# A helical minibinder against a UBC core domain

The target was a UBC core domain-containing protein from Rotaria; the sequence used may represent just one of its domains. The site combined a helix rich in arginine with two loops bearing aromatic side chains.

Target sequence: MIAPIRISMTRDTVQIRRLYREIQQLKKLSSSIFLLDYDPFSDDDESLTGSKAVPSLLIAGRILPTSEPFRQRSFRISITLTPEYPFEPPAVRFLTPIYHPNIMENGTICIKLLNGYWNYNPCVTFSDIIIAVEKQISTPDLEFSIRPNVAMEYMEKREEYNRQALQYVLQWGLPRV

Starting binder: MSDRERRELRERLKNEFHEAVRSGELDEFIINEMLSQLDPDDEEDRQFIAWLLISYGYYIYNQ

The two are predicted to dock like this:
Amino acid sequence: MIAPIRISMTRDTVQIRRLYREIQQLKKLSSSIFLLDYDPFSDDDESLTGSKAVPSLLIAGRILPTSEPFRQRSFRISITLTPEYPFEPPAVRFLTPIYHPNIMENGTICIKLLNGYWNYNPCVTFSDIIIAVEKQISTPDLEFSIRPNVAMEYMEKREEYNRQALQYVLQWGLPRV
Amino acid sequence: MSDRERRELRERLKNEFHEAVRSGELDEFIINEMLSQLDPDDEEDRQFIAWLLISYGYYIYNQ
Repeated sequence: MIAPIRISMTRDTVQIRRLYREIQQLKKLSSSIFLLDYDPFSDDDESLTGSKAVPSLLIAGRILPTSEPFRQRSFRISITLTPEYPFEPPAVRFLTPIYHPNIMENGTICIKLLNGYWNYNPCVTFSDIIIAVEKQISTPDLEFSIRPNVAMEYMEKREEYNRQALQYVLQWGLPRV
Repeated sequence: MSDRERRELRERLKNEFHEAVRSGELDEFIINEMLSQLDPDDEEDRQFIAWLLISYGYYIYNQ
């Protein structure tokens, strides 16, 4: 019985055991594409002494893209869990502004892997999600983009898209280390 | 059954699944009752059946 288990006294054992495994997996994930910034099971005395029941868990870290122009920097993302996790998918949101056809200005990203029961099930891991996010950055989904103007620019004015994307990377991107 | 009625059925069964997980009452009988209401010839029902079976398997494995 450790302090991280007390973070959410209302969560059932299945959720807590699953979350622990996911965090250990993320720590083992090659840091070539993701850096975990907050471990929900860490012994941060100030967060633990708050003793608040948290209705949802938040995991935060930095994605490290492998494609230009995004590979020059890193981007903070959050993974937010609902009470139904892992039977419902987590929500992924970019906290660092990024110019991309599949990422809204508010940071919402649409990933096929997390789209309802067609692609998501409890066996999908945080590592799978991180890999899918990195892949989506490198290879935009242009068929049904949530940012149709940016998708059109990508297809028809690639130099302008690249310039805008690089401008965002240089303005908002975080160090990769 | 109409496409709308099938979507509403899947939504209801999903909610019942979550409730059974929360109550600790999920078992093979409940899953079989849910499966009996789905049409394996319907593509969206097939995907939902797959989700049910994987999710139930996960639930059982982690008891």

All structures were computed rather than measured, as was each verdict on whether binding rose, fell or held steady. Each mutant was compared with its parent, the best design up to that point. Residues belong to the binder unless assigned to the target.

## The faces of helices 1 and 3

The first mutant combined Val21Thr and Glu44Lys. Val21, in helix 1, had rested on target Phe87, and Glu44, in helix 3, on target Trp118. The mutant was predicted to bind more loosely and was set aside. No reliable pose emerged, and neither the added hydroxyl nor the charge reversal could be singled out.

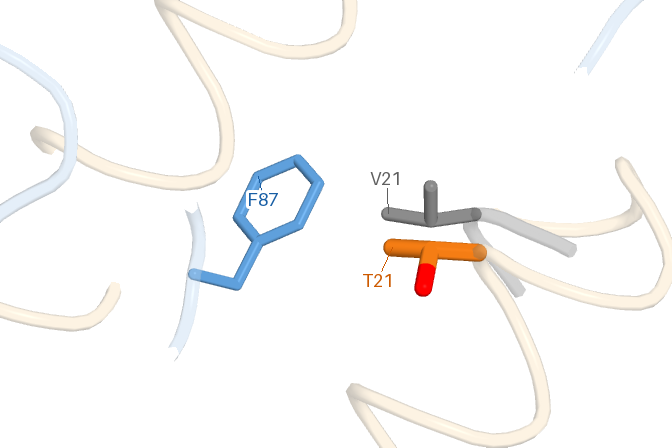
Val21Thr beside target Phe87, with the old side chain in gray, the new in orange and the target in blue. Dashes in these pictures mark polar contacts in a single prediction; a bond that most other predictions lack is treated as absent in the text.

Ser23Arg changed a helix 1 position with no lasting target contact, while Tyr58Trp replaced a helix 3 ring lying against target Pro86, Phe87 and Pro122. The modelled bond was about as strong as before, so the parent stayed. Arg23 remained uninvolved. The larger Trp58 also reached target Val14 and Arg18, without evident benefit in this pairing.

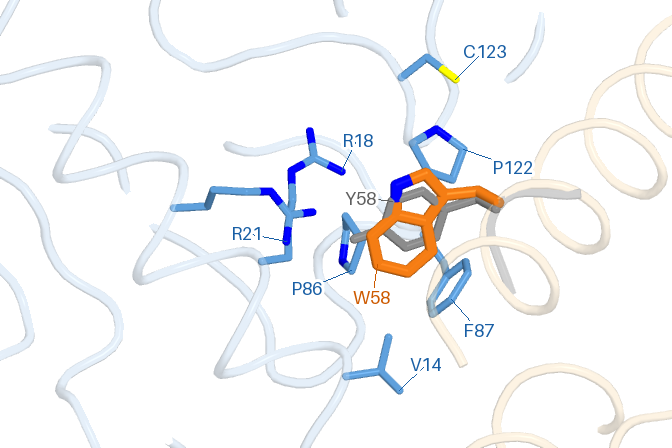
Tyr58Trp among target Val14, Arg18, Pro86, Phe87 and Pro122.

Asn62, at the end of helix 3, touched target Val14 and made a backbone hydrogen bond with target Arg17. With Asn62Arg, binding was expected to weaken, and the mutation was dropped. The arginine lay near target Arg21, suggesting repulsion between like charges.

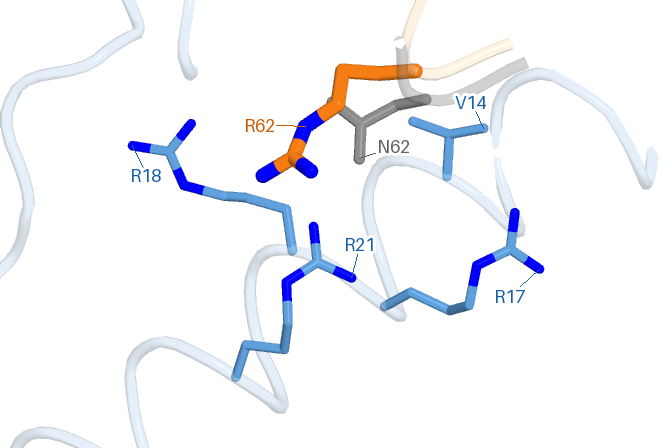
Asn62Arg near target Val14, Arg17, Arg18 and Arg21.

Tyr58Trp, at the site against target Pro86, Phe87 and Pro122, was next paired with Ala50Gln, at a helix 3 position without steady contact. The model expected improved binding, and this mutant became the parent. Trp58 again extended to target Val14 and Arg18, while Gln50 found no steady partner. Broader packing may have helped, but the earlier neutral result prevented crediting tryptophan alone.

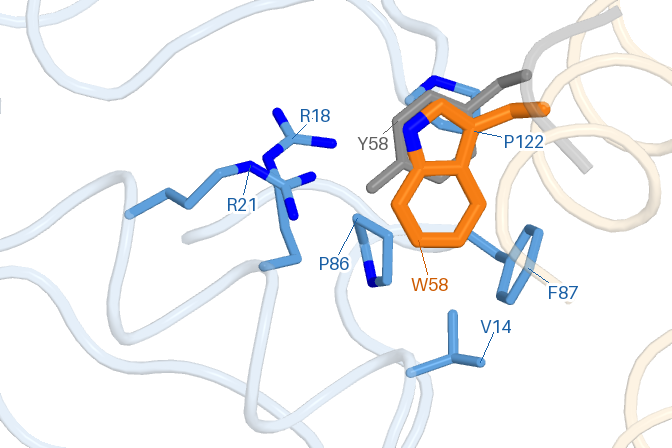
Tyr58Trp with target Val14, Arg18, Pro86, Phe87 and Pro122.

Ile31Leu altered helix 2, away from the interface, and Trp51Phe shrank a helix 3 ring touching target Phe87, Tyr117 and Asn121. Predicted performance was on a par with the parent, which was retained. Leu31 made no steady contact, while Phe51 exchanged target Phe87 for target Tyr120. Either aromatic ring apparently suited this position.

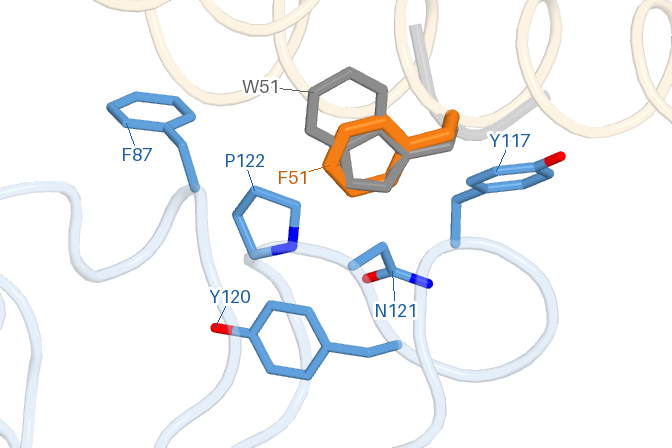
Trp51Phe among target Phe87, Tyr117, Tyr120 and Asn121.

Arg22Gln and Phe48Leu came together. Arg22, in helix 1, had formed a salt bridge with target Glu84, plus packing and a backbone hydrogen bond with target Arg11; Phe48, in helix 3, had leaned on target Tyr117. Predicted binding was far looser, and the pair was rejected. The complex could not be placed reliably; losing the charge, the ring or both might have been responsible.

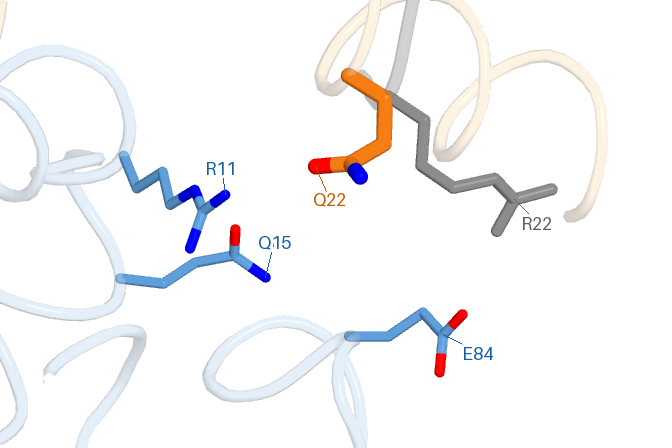
Arg22Gln near target Arg11, Gln15 and Glu84.

Val21Ala shortened a side chain now touching target Arg11 and Phe87, and Ser23Asn changed a neighbor with no steady contact. The computed bond was much weaker, so the parent stood. There was no dependable pose to inspect, although reduced nonpolar cover for target Phe87 was a plausible cause.

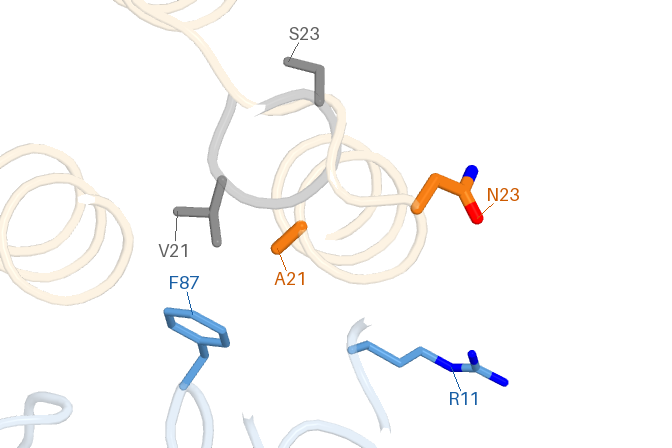
Val21Ala and Ser23Asn with target Arg11 and Phe87.

## Around target Tyr117, Trp118 and Phe87

Ser23Arg, again at the noncontacting position, accompanied Gln47Ala, where helix 3 met target Tyr117 and Trp118. Binding was expected to strengthen, and both mutations were carried forward. Arg23 still had no partner, while Ala47 kept contact with both rings. A small, helix-favoring residue may have fitted them more comfortably, though its effect was not isolated.

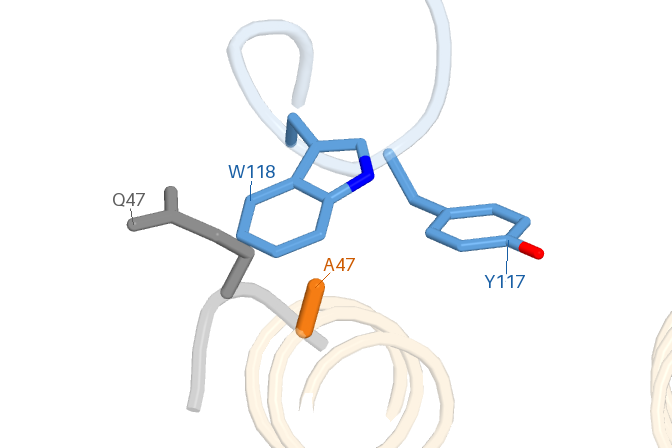
Gln47Ala against target Tyr117 and Trp118.

Val21Ile enlarged the side chain against target Arg11 and Phe87, and Gln63Glu added a charge to the unengaged terminal residue. The model expected diminished binding, and neither was kept. Ile21 retained its partners and Glu63 touched target Met9, so the contacts did not explain the decline.

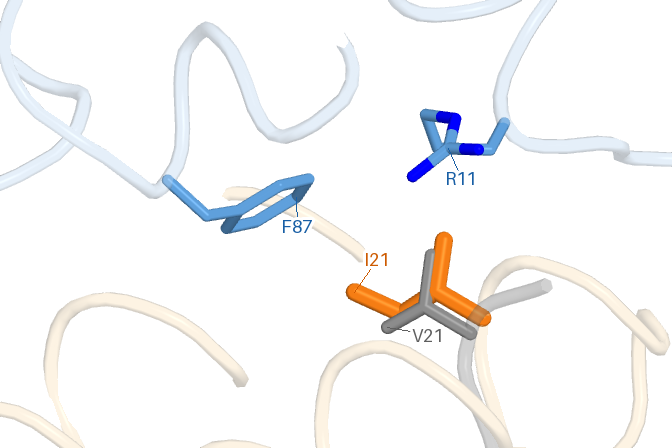
Val21Ile beside target Arg11 and Phe87.

Gln63Glu, at the free terminus, was then combined with Glu44Tyr. Glu44 had both packed against and hydrogen-bonded to target Trp118. This form was predicted to perform worse and was discarded. Tyr44 kept the packing but lost the hydrogen bond, a possible cause; however, Glu63, here without a partner, was common to this decline and the previous one.

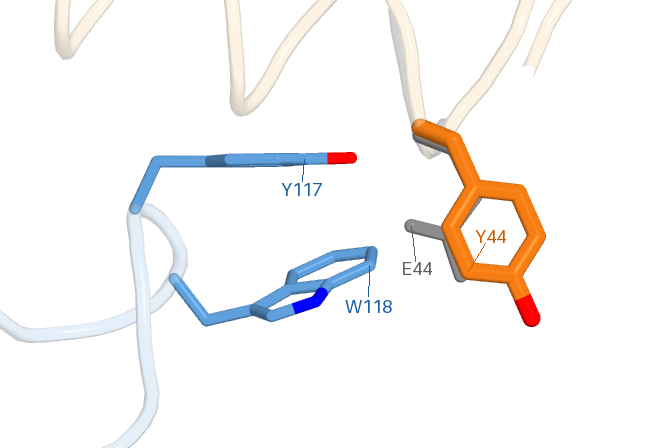
Glu44Tyr near target Tyr117 and Trp118.

Phe17Ile replaced the helix 1 ring that lay against target Phe87. The mutant was predicted to bind far more loosely and was not pursued. Ile17 made no steady target contact. Hydrophobicity alone was evidently insufficient; the reach and flat face of phenylalanine probably mattered.

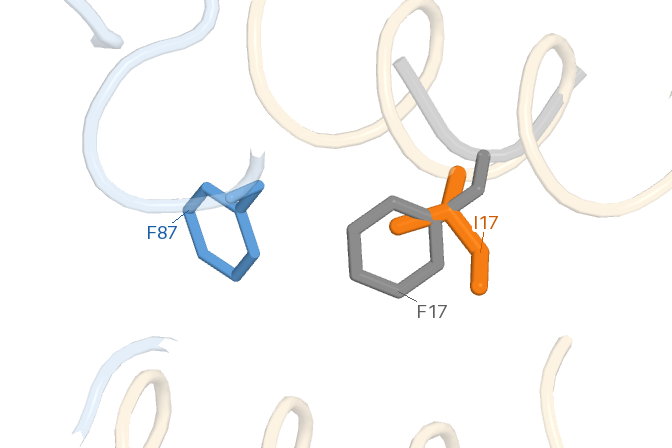
Phe17Ile beside target Phe87.

## Helix 1 and the packing near target Phe87

Arg6His changed an early helix 1 residue with no steady target contact. The modelled bond was stronger, making this the new parent. His6 also stayed clear of the target, while Val21 lost its contact with target Arg11 and Glu44 its hydrogen bond to target Trp118. These contacts offered no explanation for the gain.

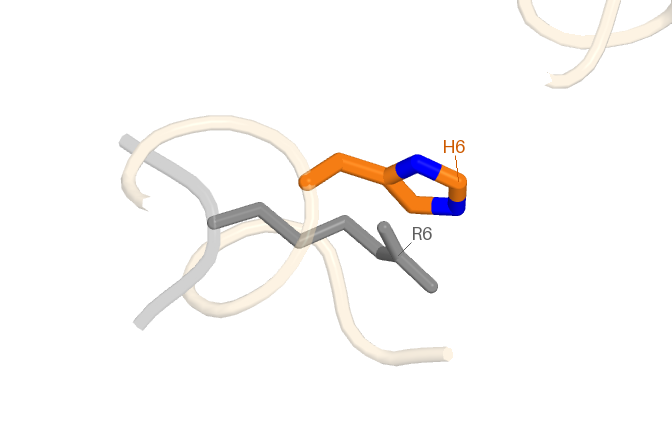
Arg6His, with no target residue close enough to be drawn.

Phe17Tyr and Tyr59Asn altered rings in helices 1 and 3 that both touched target Phe87. Binding was expected to weaken sharply, and the parent was kept. No trustworthy pose was found. Making both sides of this nonpolar cluster more polar may have disrupted it.

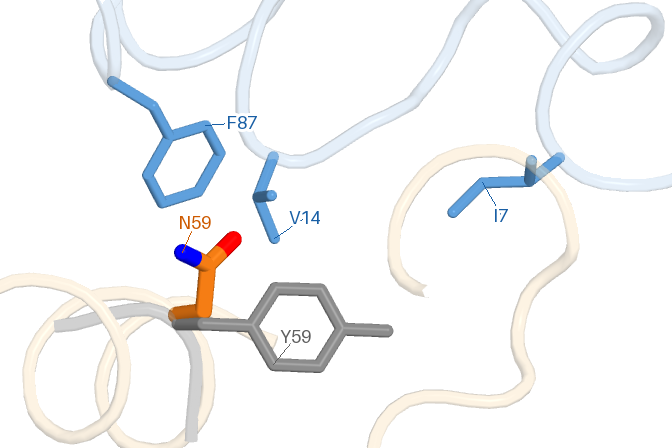
Tyr59Asn, laid onto the earlier design's pose, with target Ile7, Val14 and Phe87.

Ser55Leu and Trp58Leu lay about a turn apart in helix 3. Ser55 had fitted against target Phe87 and Pro122, while Trp58 spanned these and target Val14, Arg18 and Pro86. The model expected greatly diminished binding, so both were dropped. Without a reliable pose, crowding at 55 and loss of the broad ring at 58 remained equally possible explanations.

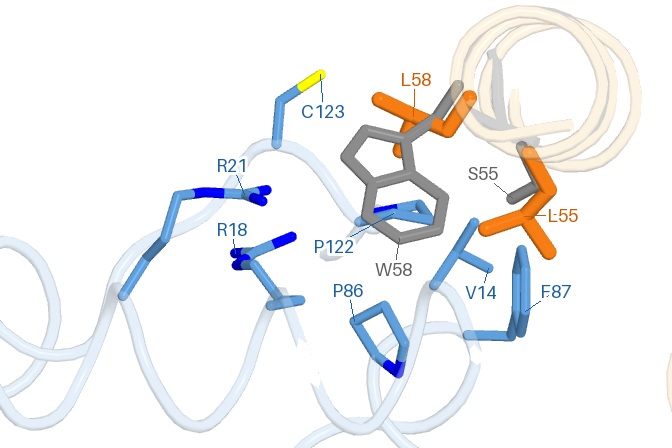
Ser55Leu and Trp58Leu, laid onto the earlier design's pose, with target Val14, Arg18, Pro86, Phe87 and Pro122.

Phe17Tyr, facing target Phe87, was next paired with Glu43Asp, at a helix 3 position that only grazed target Trp118. Predicted performance was far worse, and the parent remained. Both new residues kept those contacts. Since both Tyr17 mutants fared badly, the hydroxyl was probably unwelcome, although it was never tested alone.

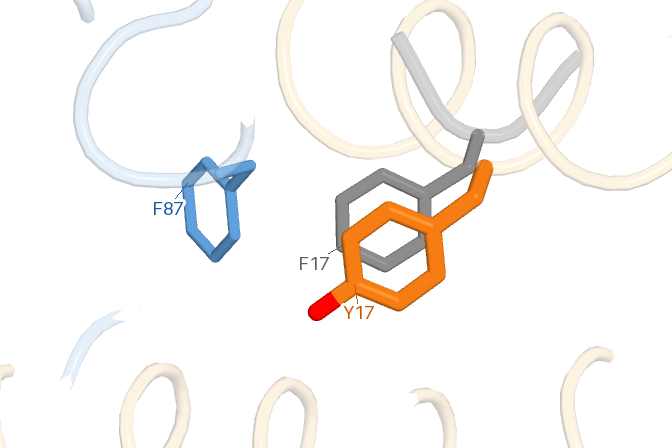
Phe17Tyr against target Phe87.

Val21Ala alone trimmed the side chain resting on target Phe87. This mutant was predicted to bind more loosely and was rejected. Ala21 still touched the ring, but Arg22 lost its salt bridge to target Glu84 and instead packed against target Arg11. Valine's bulk may have helped seat this stretch of helix.

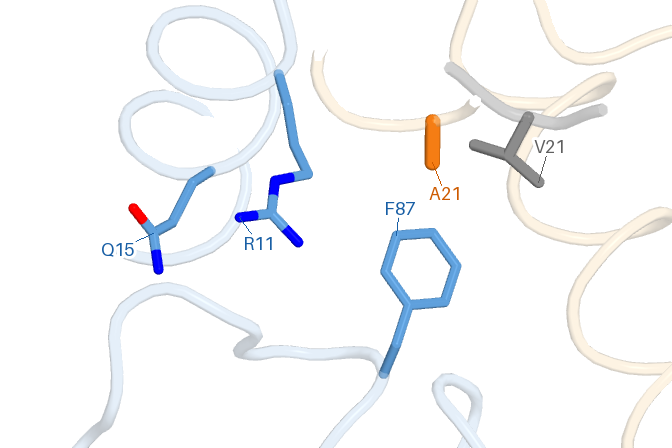
Val21Ala with target Arg11, Gln15 and Phe87.

## Near target Glu88 and Trp118

His18Leu came with Asp42Asn, at a loop position lacking steady contact. His18, in helix 1, had packed against target Glu84, Phe87 and Glu88 and hydrogen-bonded to the last. The computed bond was stronger, and the mutant became the parent. Leu18 kept target Glu84 and Phe87 but left target Glu88, which also lost its salt bridge with Lys14. Asn42 remained uninvolved. Nonpolar packing may have outweighed the lost polar bonds, though removing the loop's charge could also have contributed.

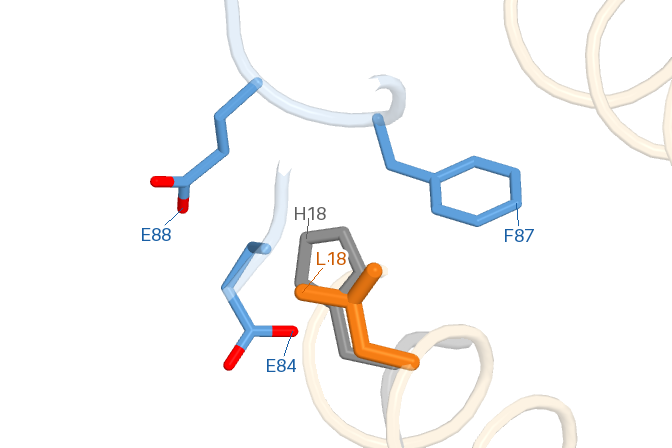
His18Leu among target Glu84, Phe87 and Glu88.

Gln50Ile replaced a helix 3 residue that had by now settled against target Trp118. Binding was expected to weaken greatly, and the mutation was not adopted. Ile50 made no steady contact, and Arg46 also left target Trp118, although Glu43 moved against it. Isoleucine, branched near the backbone, may have suited the helix poorly and lacked glutamine's reach.

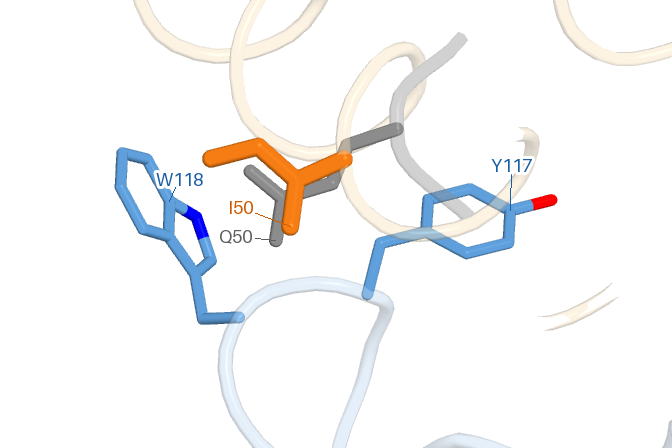
Gln50Ile near target Tyr117 and Trp118.

## The interface as a whole

The best design carried Arg6His, His18Leu, Ser23Arg, Asp42Asn, Gln47Ala, Ala50Gln and Tyr58Trp. It was predicted to bind far better than the starting binder, with a confidently modelled interface.

Final binder: MSDREHRELRERLKNEFLEAVRRGELDEFIINEMLSQLDPDNEEDRAFIQWLLISYGWYIYNQ

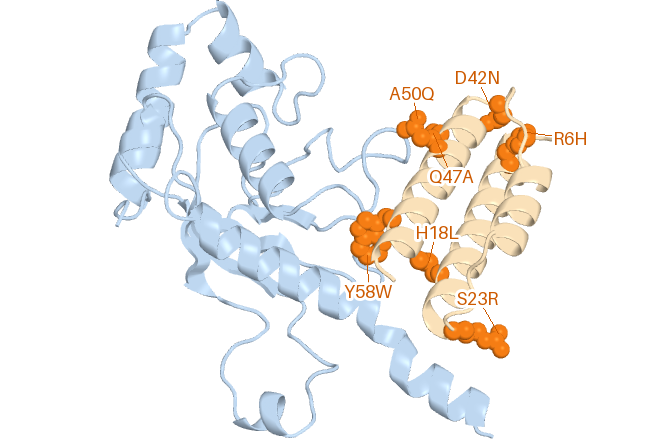
The final complex, with the target in pale blue, the binder in pale orange and side chains that differ from the start as orange spheres.

Above all, the predictions favored close, largely nonpolar packing around target Phe87: phenylalanine at 17, leucine at 18, valine at 21, a small serine at 55 and aromatic rings at 51 and 58. Trp58 extended this cluster to the target's helix and prolines. Around target Tyr117 and Trp118, the favored design placed Lys14, Arg46, Ala47, Phe48 and Gln50, with Ile54 against target Asn121. Neutral Asn62 hydrogen-bonded to the target's arginines, whereas the polar bonds to target Glu88 appeared dispensable.

The predictions argued against arginine at 62, isoleucine at 17 or 50, and alanine at 21. Less certainly, because these mutations came in pairs, they disfavored tyrosine at 17, other replacements at 21, changes to Arg22, Glu44 or Ser55, glutamate at 63, and loss of the rings at 48, 58 or 59.